Q: The target is a transposase from Actinomycetes, possibly just one domain of it: MPPRKRRSYTTEYKVEAAHRVIDTGRTIRAVADELGIDAAMLSTWVKAERRRVEAAASHGEEPLSAAERAELQALRRRVAEQDKDIQFLK

The starting binder is a nanobody: QVQLVESGGGLAKPGGSLRLSCVATGTPIFMATLGWYRQAPGKDRELVAEISLLGRTNYADSVKGRFTISRDDAKNAVYLQMSDLKSEDTAVYYCNIRELRYLSGYYGARNYWGQGTRVTVSS

Modelled complex:
Amino acid sequence: MPPRKRRSYTTEYKVEAAHRVIDTGRTIRAVADELGIDAAMLSTWVKAERRRVEAAASHGEEPLSAAERAELQALRRRVAEQDKDIQFLK
Amino acid sequence: QVQLVESGGGLAKPGGSLRLSCVATGTPIFMATLGWYRQAPGKDRELVAEISLLGRTNYADSVKGRFTISRDDAKNAVYLQMSDLKSEDTAVYYCNIRELRYLSGYYGARNYWGQGTRVTVSS
Repeated sequence: MPPRKRRSYTTEYKVEAAHRVIDTGRTIRAVADELGIDAAMLSTWVKAERRRVEAAASHGEEPLSAAERAELQALRRRVAEQDKDIQFLK
Repeated sequence: QVQLVESGGGLAKPGGSLRLSCVATGTPIFMATLGWYRQAPGKDRELVAEISLLGRTNYADSVKGRFTISRDDAKNAVYLQMSDLKSEDTAVYYCNIRELRYLSGYYGARNYWGQGTRVTVSS
């Protein structure tokens, strides 16, 4: 039985996890084992992300590569740390 | 609207140098991966050089050591310094701005392209 405390995954985490499957072609089981999460749950996230990417493509949007996501996340973190007047994210 | 203005192309001799410039309006580039692509007649467009948000560069093998990409976020511009030019560098060169977006936990990219600047290398 999976632990209940894993019910609160961020959208960002779910998208990253799904893209480990989508971008590399690795199996859902292999990625789920690596991340320590339930394979059925990851399968749901992969399915949802594929649909979102398809819908976004009809409006001219492309998914980011893993490297692009990592850099954007790093830049966003740096901006948040440099903004002394806004502390909402803590 | 997003507009890209490329400049710096023209005729060069083998071994010569050119500097391509691309200035963007309508979107800031600091949230973008920037690139230069080229297309020779009858061939597919190919990546020449790219520079990421955090300044990491990637070059096609055919141009390594000869070309240098740089960015100036304050001027909203990306550059390609081309040195030791060869006849096989003859192509139309396109600026690419790949704007990276984050909204409500989702990531996406939108590409913008310049009209191209012609580079001809002939003896």

How does it sit on the target?

A: Mostly through CDR3. Binder R98, R101 and R110 form salt bridges with an acidic patch, target E61, E62 and E68, while L100, Y106 and Y107 supply packing. CDR2 gathers around target E71. Numbering is sequential along each chain, not an antibody scheme. All structures and binding changes here are computed, and none is confirmed by measurement.

Q: Taking that design as the reference, does the mutation R110N reduce the binder's hold?

A: Yes, the predicted hold is reduced. R110 forms a salt bridge with target E61 and a hydrogen bond to the H59 backbone. Shorter, neutral asparagine probably cannot replace these, though the variant cannot be placed reliably.

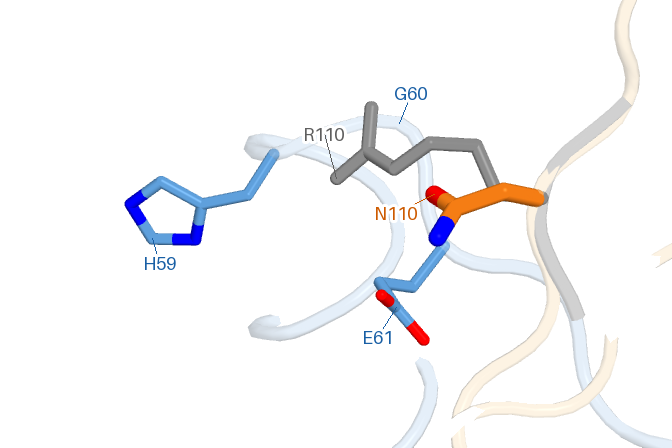
R110N overlaid on the earlier pose near target H59, G60 and E61, with the old side chain gray, the new orange and target residues blue. The close-ups each come from a single predicted structure, whose polar contacts are dashed; the text counts only contacts that most of the models share.

Q: What happens to binding with L54Y+R56I+L103Y+G108Y?

A: It is predicted to improve, making this the reference. Binder positions 103 and 108 previously offer little contact. Now Y103 hydrogen-bonds to and lies against target E61, while Y108 does likewise with R52 and touches A56. In CDR2, Y54 shifts from target E71 to L75, I56 gives up the E71 salt bridge, and L53 loses its backbone bond. The CDR3 gains may outweigh these losses, but this trial isolates no mutation.

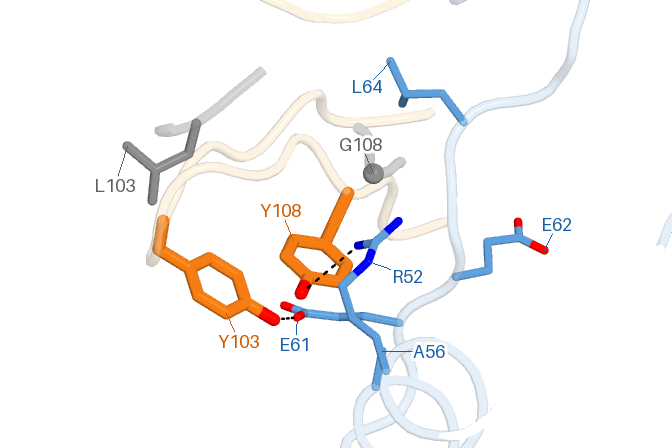
G108Y and L103Y with target R52, A56 and E61.

Q: Can L100V+Y103R+Y107N+R110D out-bind the reference?

A: No, it is predicted to fall far short, with no dependable pose. It removes binder rings resting on target E61, L64, L72 and R76, and turns E61's partner at 110 negative. Lost packing and repulsion are both plausible.

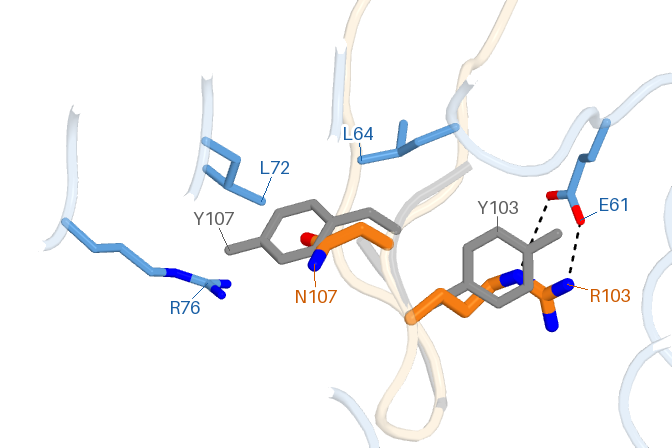
Y107N and Y103R with target E61, L64, L72 and R76.

Q: Does Y54F+R101Q+Y107F+Y108S loosen the hold?

A: Yes, the modelled hold loosens. Both phenylalanines pack broadly, but Q101 loses the salt bridge to target E61, and binder Y103 also leaves E61. S108 hydrogen-bonds there instead, abandoning target R52 and A56. These losses apparently outweigh the new packing.

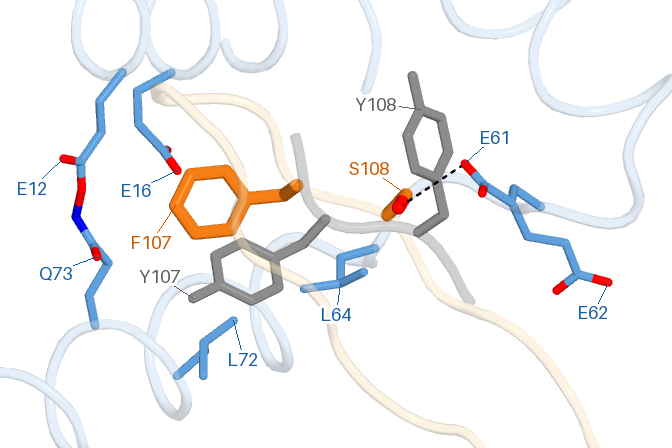
Y107F and Y108S with target E12, E61, L64 and L72.

Q: What happens with L100V alone?

A: Predicted binding is roughly unchanged, so the reference stays. Either side chain rests against target L64, suggesting that a smaller hydrophobic group suffices.

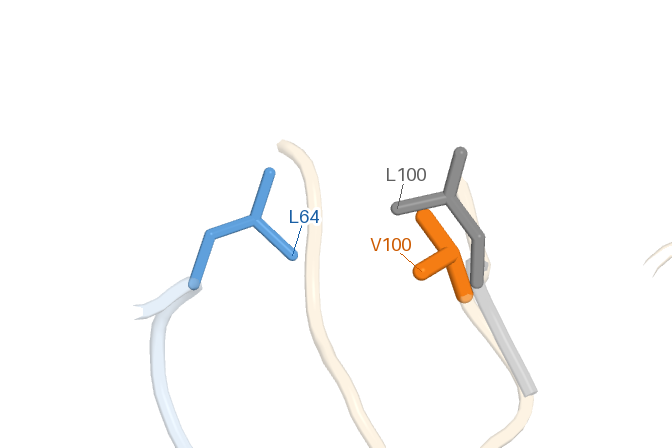
L100V beside target L64.

Q: Can N111S beat the reference?

A: No, it roughly ties in the predictions and is not kept. N111 hydrogen-bonds to target E62, which serine only grazes, so that bond seems dispensable.

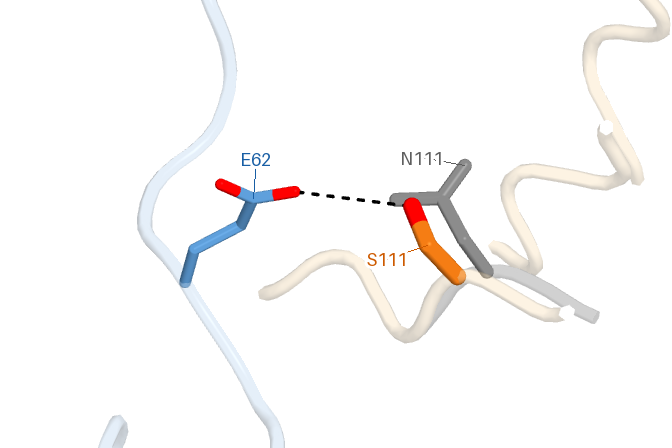
N111S beside target E62.

Q: Does A109K weaken the grip?

A: Yes, the predicted grip is much weaker. Lysine keeps alanine's backbone bond to target E62 and adds salt bridges to E62 and E68. However, binder R98 loses its E62 bridge and E68 packing, and binder S52 loses its bond to target E71. The new charge may compete for partners already in use.

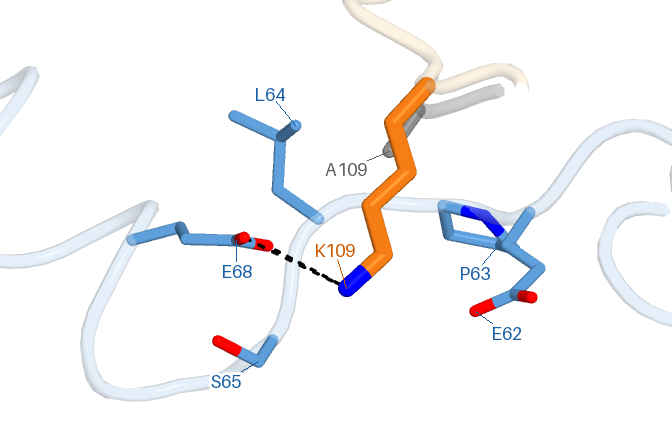
A109K with target E62 and E68.

Q: What does Y54P+Y103Q+Y106F+Y108S do to binding?

A: Computed binding gets far weaker, and the pose is uncertain. The replaced tyrosines touch target L75, E61, T11, V15, R52 and A56. Smaller side chains probably sacrifice packing, and proline may distort CDR2, but the causes cannot be separated.

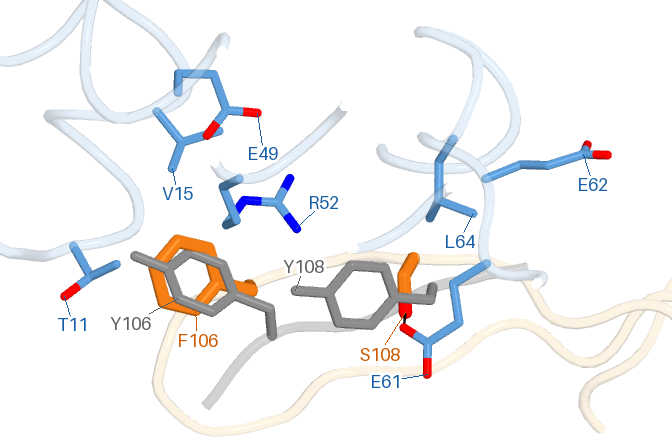
Y106F and Y108S with target T11, V15, R52 and E61.

Q: Can Y54W out-bind the reference?

A: No, it is predicted to be about level, so Y54 stays. Tryptophan keeps the contact with target L75 and adds E71, but the extra bulk brings no evident benefit.

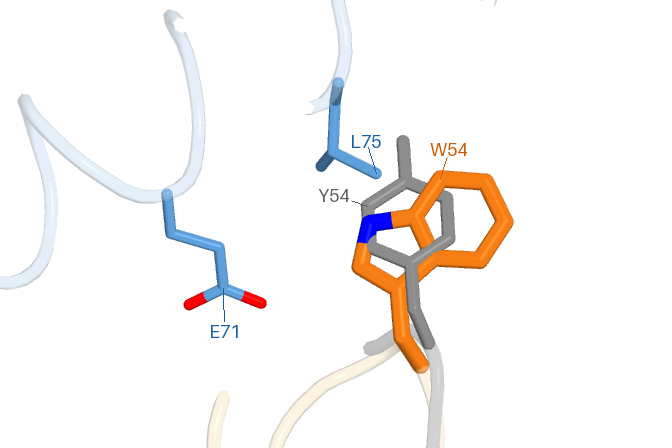
Y54W with target E71 and L75.

Q: Does G105D+Y107S+Y108E+A109I reduce the hold?

A: Yes, sharply in the predictions, and no trustworthy pose emerges. The binder loses the rings covering target L64, L72, R52 and A56, and adds negative charge to a loop facing an acidic patch. Either could contribute.

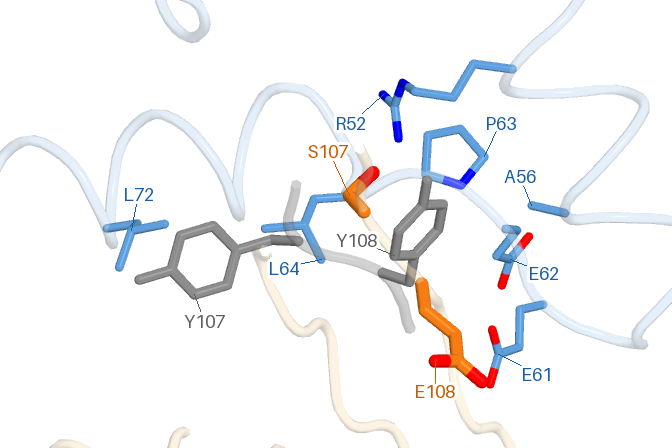
Y107S and Y108E overlaid on the earlier pose near target R52, E61, L64 and L72.

Q: What happens if we go with Y54P+Y106L+Y107D+Y108L?

A: Binding is expected to be far weaker. The variant's placement is unresolved, but it strips the rings from binder 106 to 108, which cover target V15, R52, L64 and L72. Aspartate would also suit those leucines poorly.

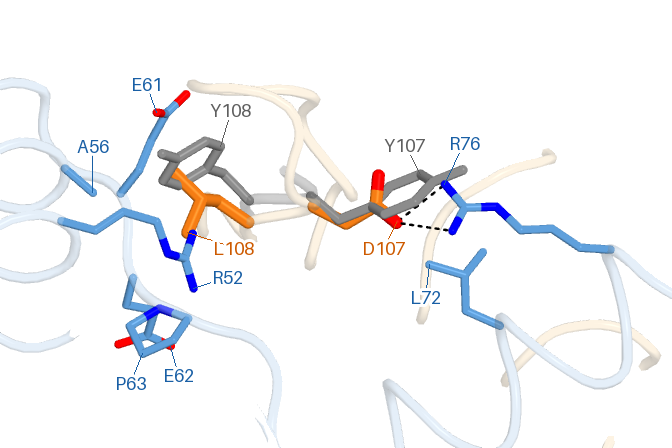
Y108L and Y107D with target R52, A56, L72 and R76.

Q: Can Y107W bind better than the reference?

A: Yes, it is predicted to, and it becomes the reference. Tryptophan stays on target L64 and L72 while giving up tyrosine's packing and hydrogen bond with R76. Binder R98 gains packing against target E62, and Y108 against E61. The larger ring may seat the whole loop better.

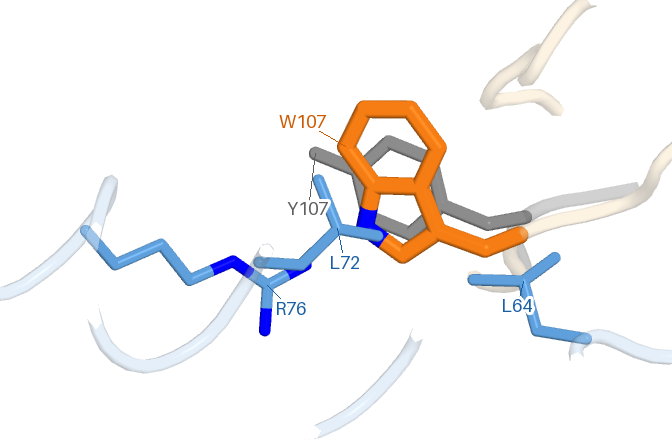
Y107W with target L64, L72 and R76.

Q: Does W107M lessen the hold?

A: Yes, the computed hold is reduced. Methionine reaches target L64 but not L72, and the packing just gained by binder R98 and Y108 disappears. Being hydrophobic seems insufficient without a broad ring.

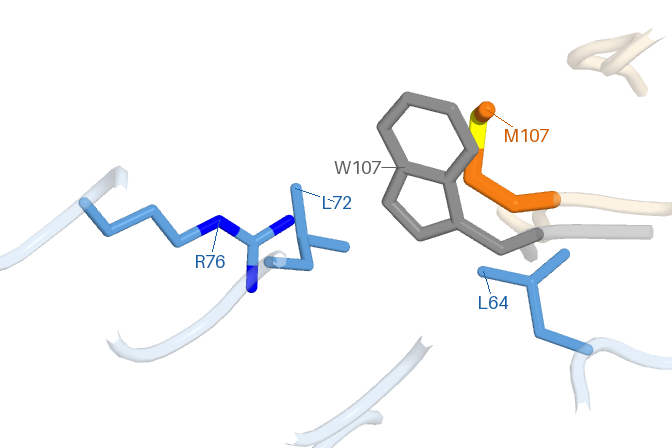
W107M with target L64, L72 and R76.

Q: What happens when Y108G restores the starting glycine?

A: Predicted binding gets much weaker. Glycine loses the hydrogen bond to target R52 and the packing against R52, A56 and E61. Binder L100 and Y103 lose contacts too, suggesting that this tyrosine also braces its neighbors.

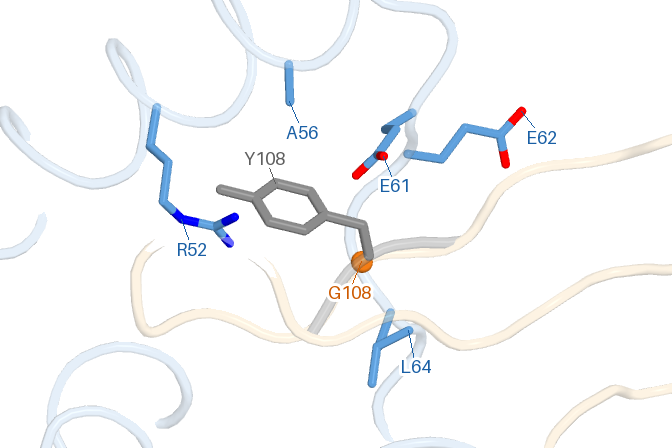
Y108G with target R52, A56 and E61.

Q: Can N111D outdo the reference?

A: No, its modelled binding falls far short. The hydrogen bond to target E62 gives way to a negative charge beside that glutamate. Since serine is tolerated here, repulsion is a likelier cause than the missing bond.

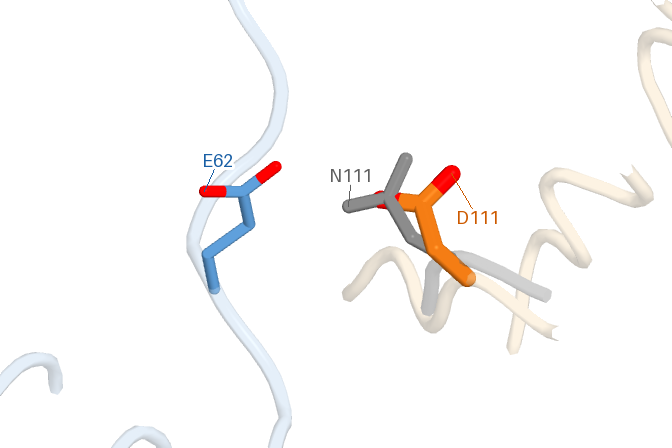
N111D beside target E62.

Q: Does Y108W reduce the grip?

A: Yes, the predicted grip weakens. Tryptophan retains packing with target R52, A56 and E61 and adds E62, but the R52 hydrogen bond goes, as does binder R98's packing against E62. Tyrosine's hydroxyl and size probably fit better.

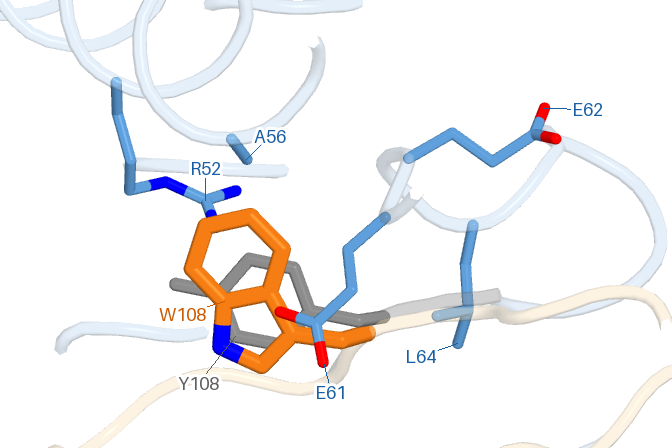
Y108W with target R52, A56, E61 and E62.

Q: How does binding respond to W107E?

A: It is predicted to weaken greatly, leaving no reliable pose. A carboxylate replaces the ring lying across target L64 and L72, and burying charge against leucines is likely costly.

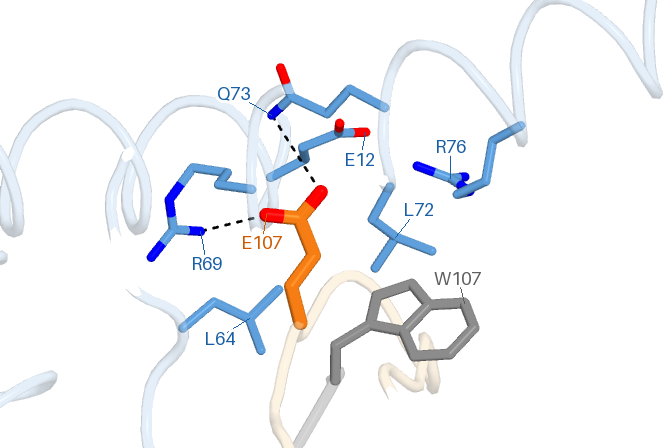
W107E with target L64, R69, L72 and R76.

Q: Can Y54L out-bind the reference?

A: Yes, in the predictions it can, and it becomes the reference. Y54 at this stage touches target E71 and L75 and hydrogen-bonds to the L75 backbone. The restored leucine fits against E71, A74 and L75 and bonds to E71 through its own backbone, perhaps letting CDR2 sit closer to the helix.

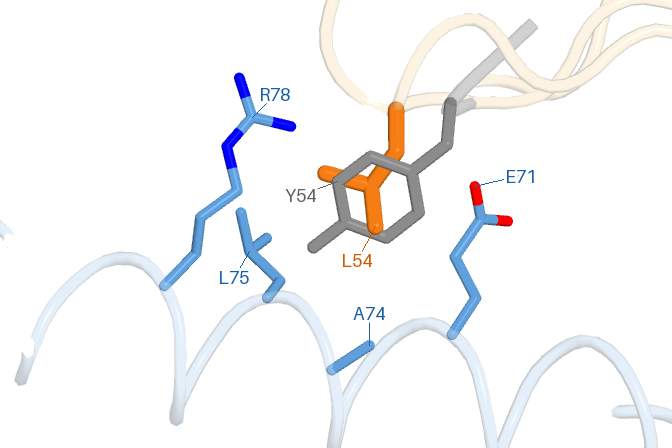
Y54L with target E71, A74, L75 and R78.

Q: Which design is best overall?

A: The one carrying R56I+L103Y+Y107W+G108Y. It is predicted to bind far better than the start, with a confidently modelled interface. Its sequence is: QVQLVESGGGLAKPGGSLRLSCVATGTPIFMATLGWYRQAPGKDRELVAEISLLGITNYADSVKGRFTISRDDAKNAVYLQMSDLKSEDTAVYYCNIRELRYYSGYWYARNYWGQGTRVTVSS

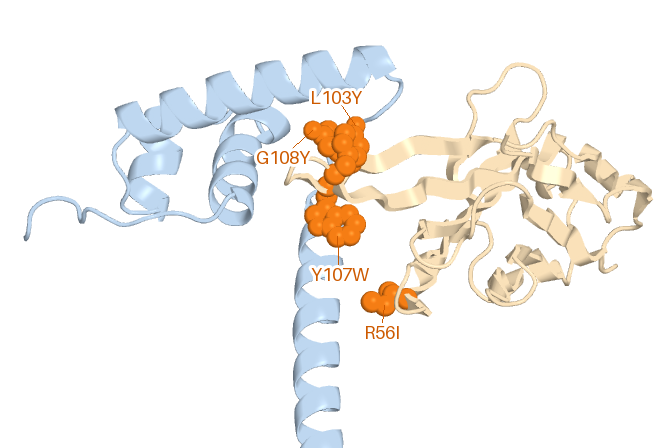
The final complex, with the target pale blue, the binder pale orange and side chains changed from the start as orange spheres.

Q: So what does this target want from a binder?

A: The predictions favor an aromatic CDR3 with well-placed positive charges. Binder 107 does best as tryptophan across target L64 and L72, and 108 as tyrosine against R52, A56 and E61. Binder R110, R98 and R101 pair with the acidic patch, Y103 meets target E61, and Y106 covers T11, V15 and R52, although of these only R110 is varied alone. In CDR2, leucine at 54 is favored over tyrosine against the target helix. Position 100 tolerates valine, and 111 serine.

They disfavor acidic residues at binder 107 or 111, removing the ring at 107 or 108, asparagine at 110, and lysine at 109, where new salt bridges appear to come at the expense of established contacts.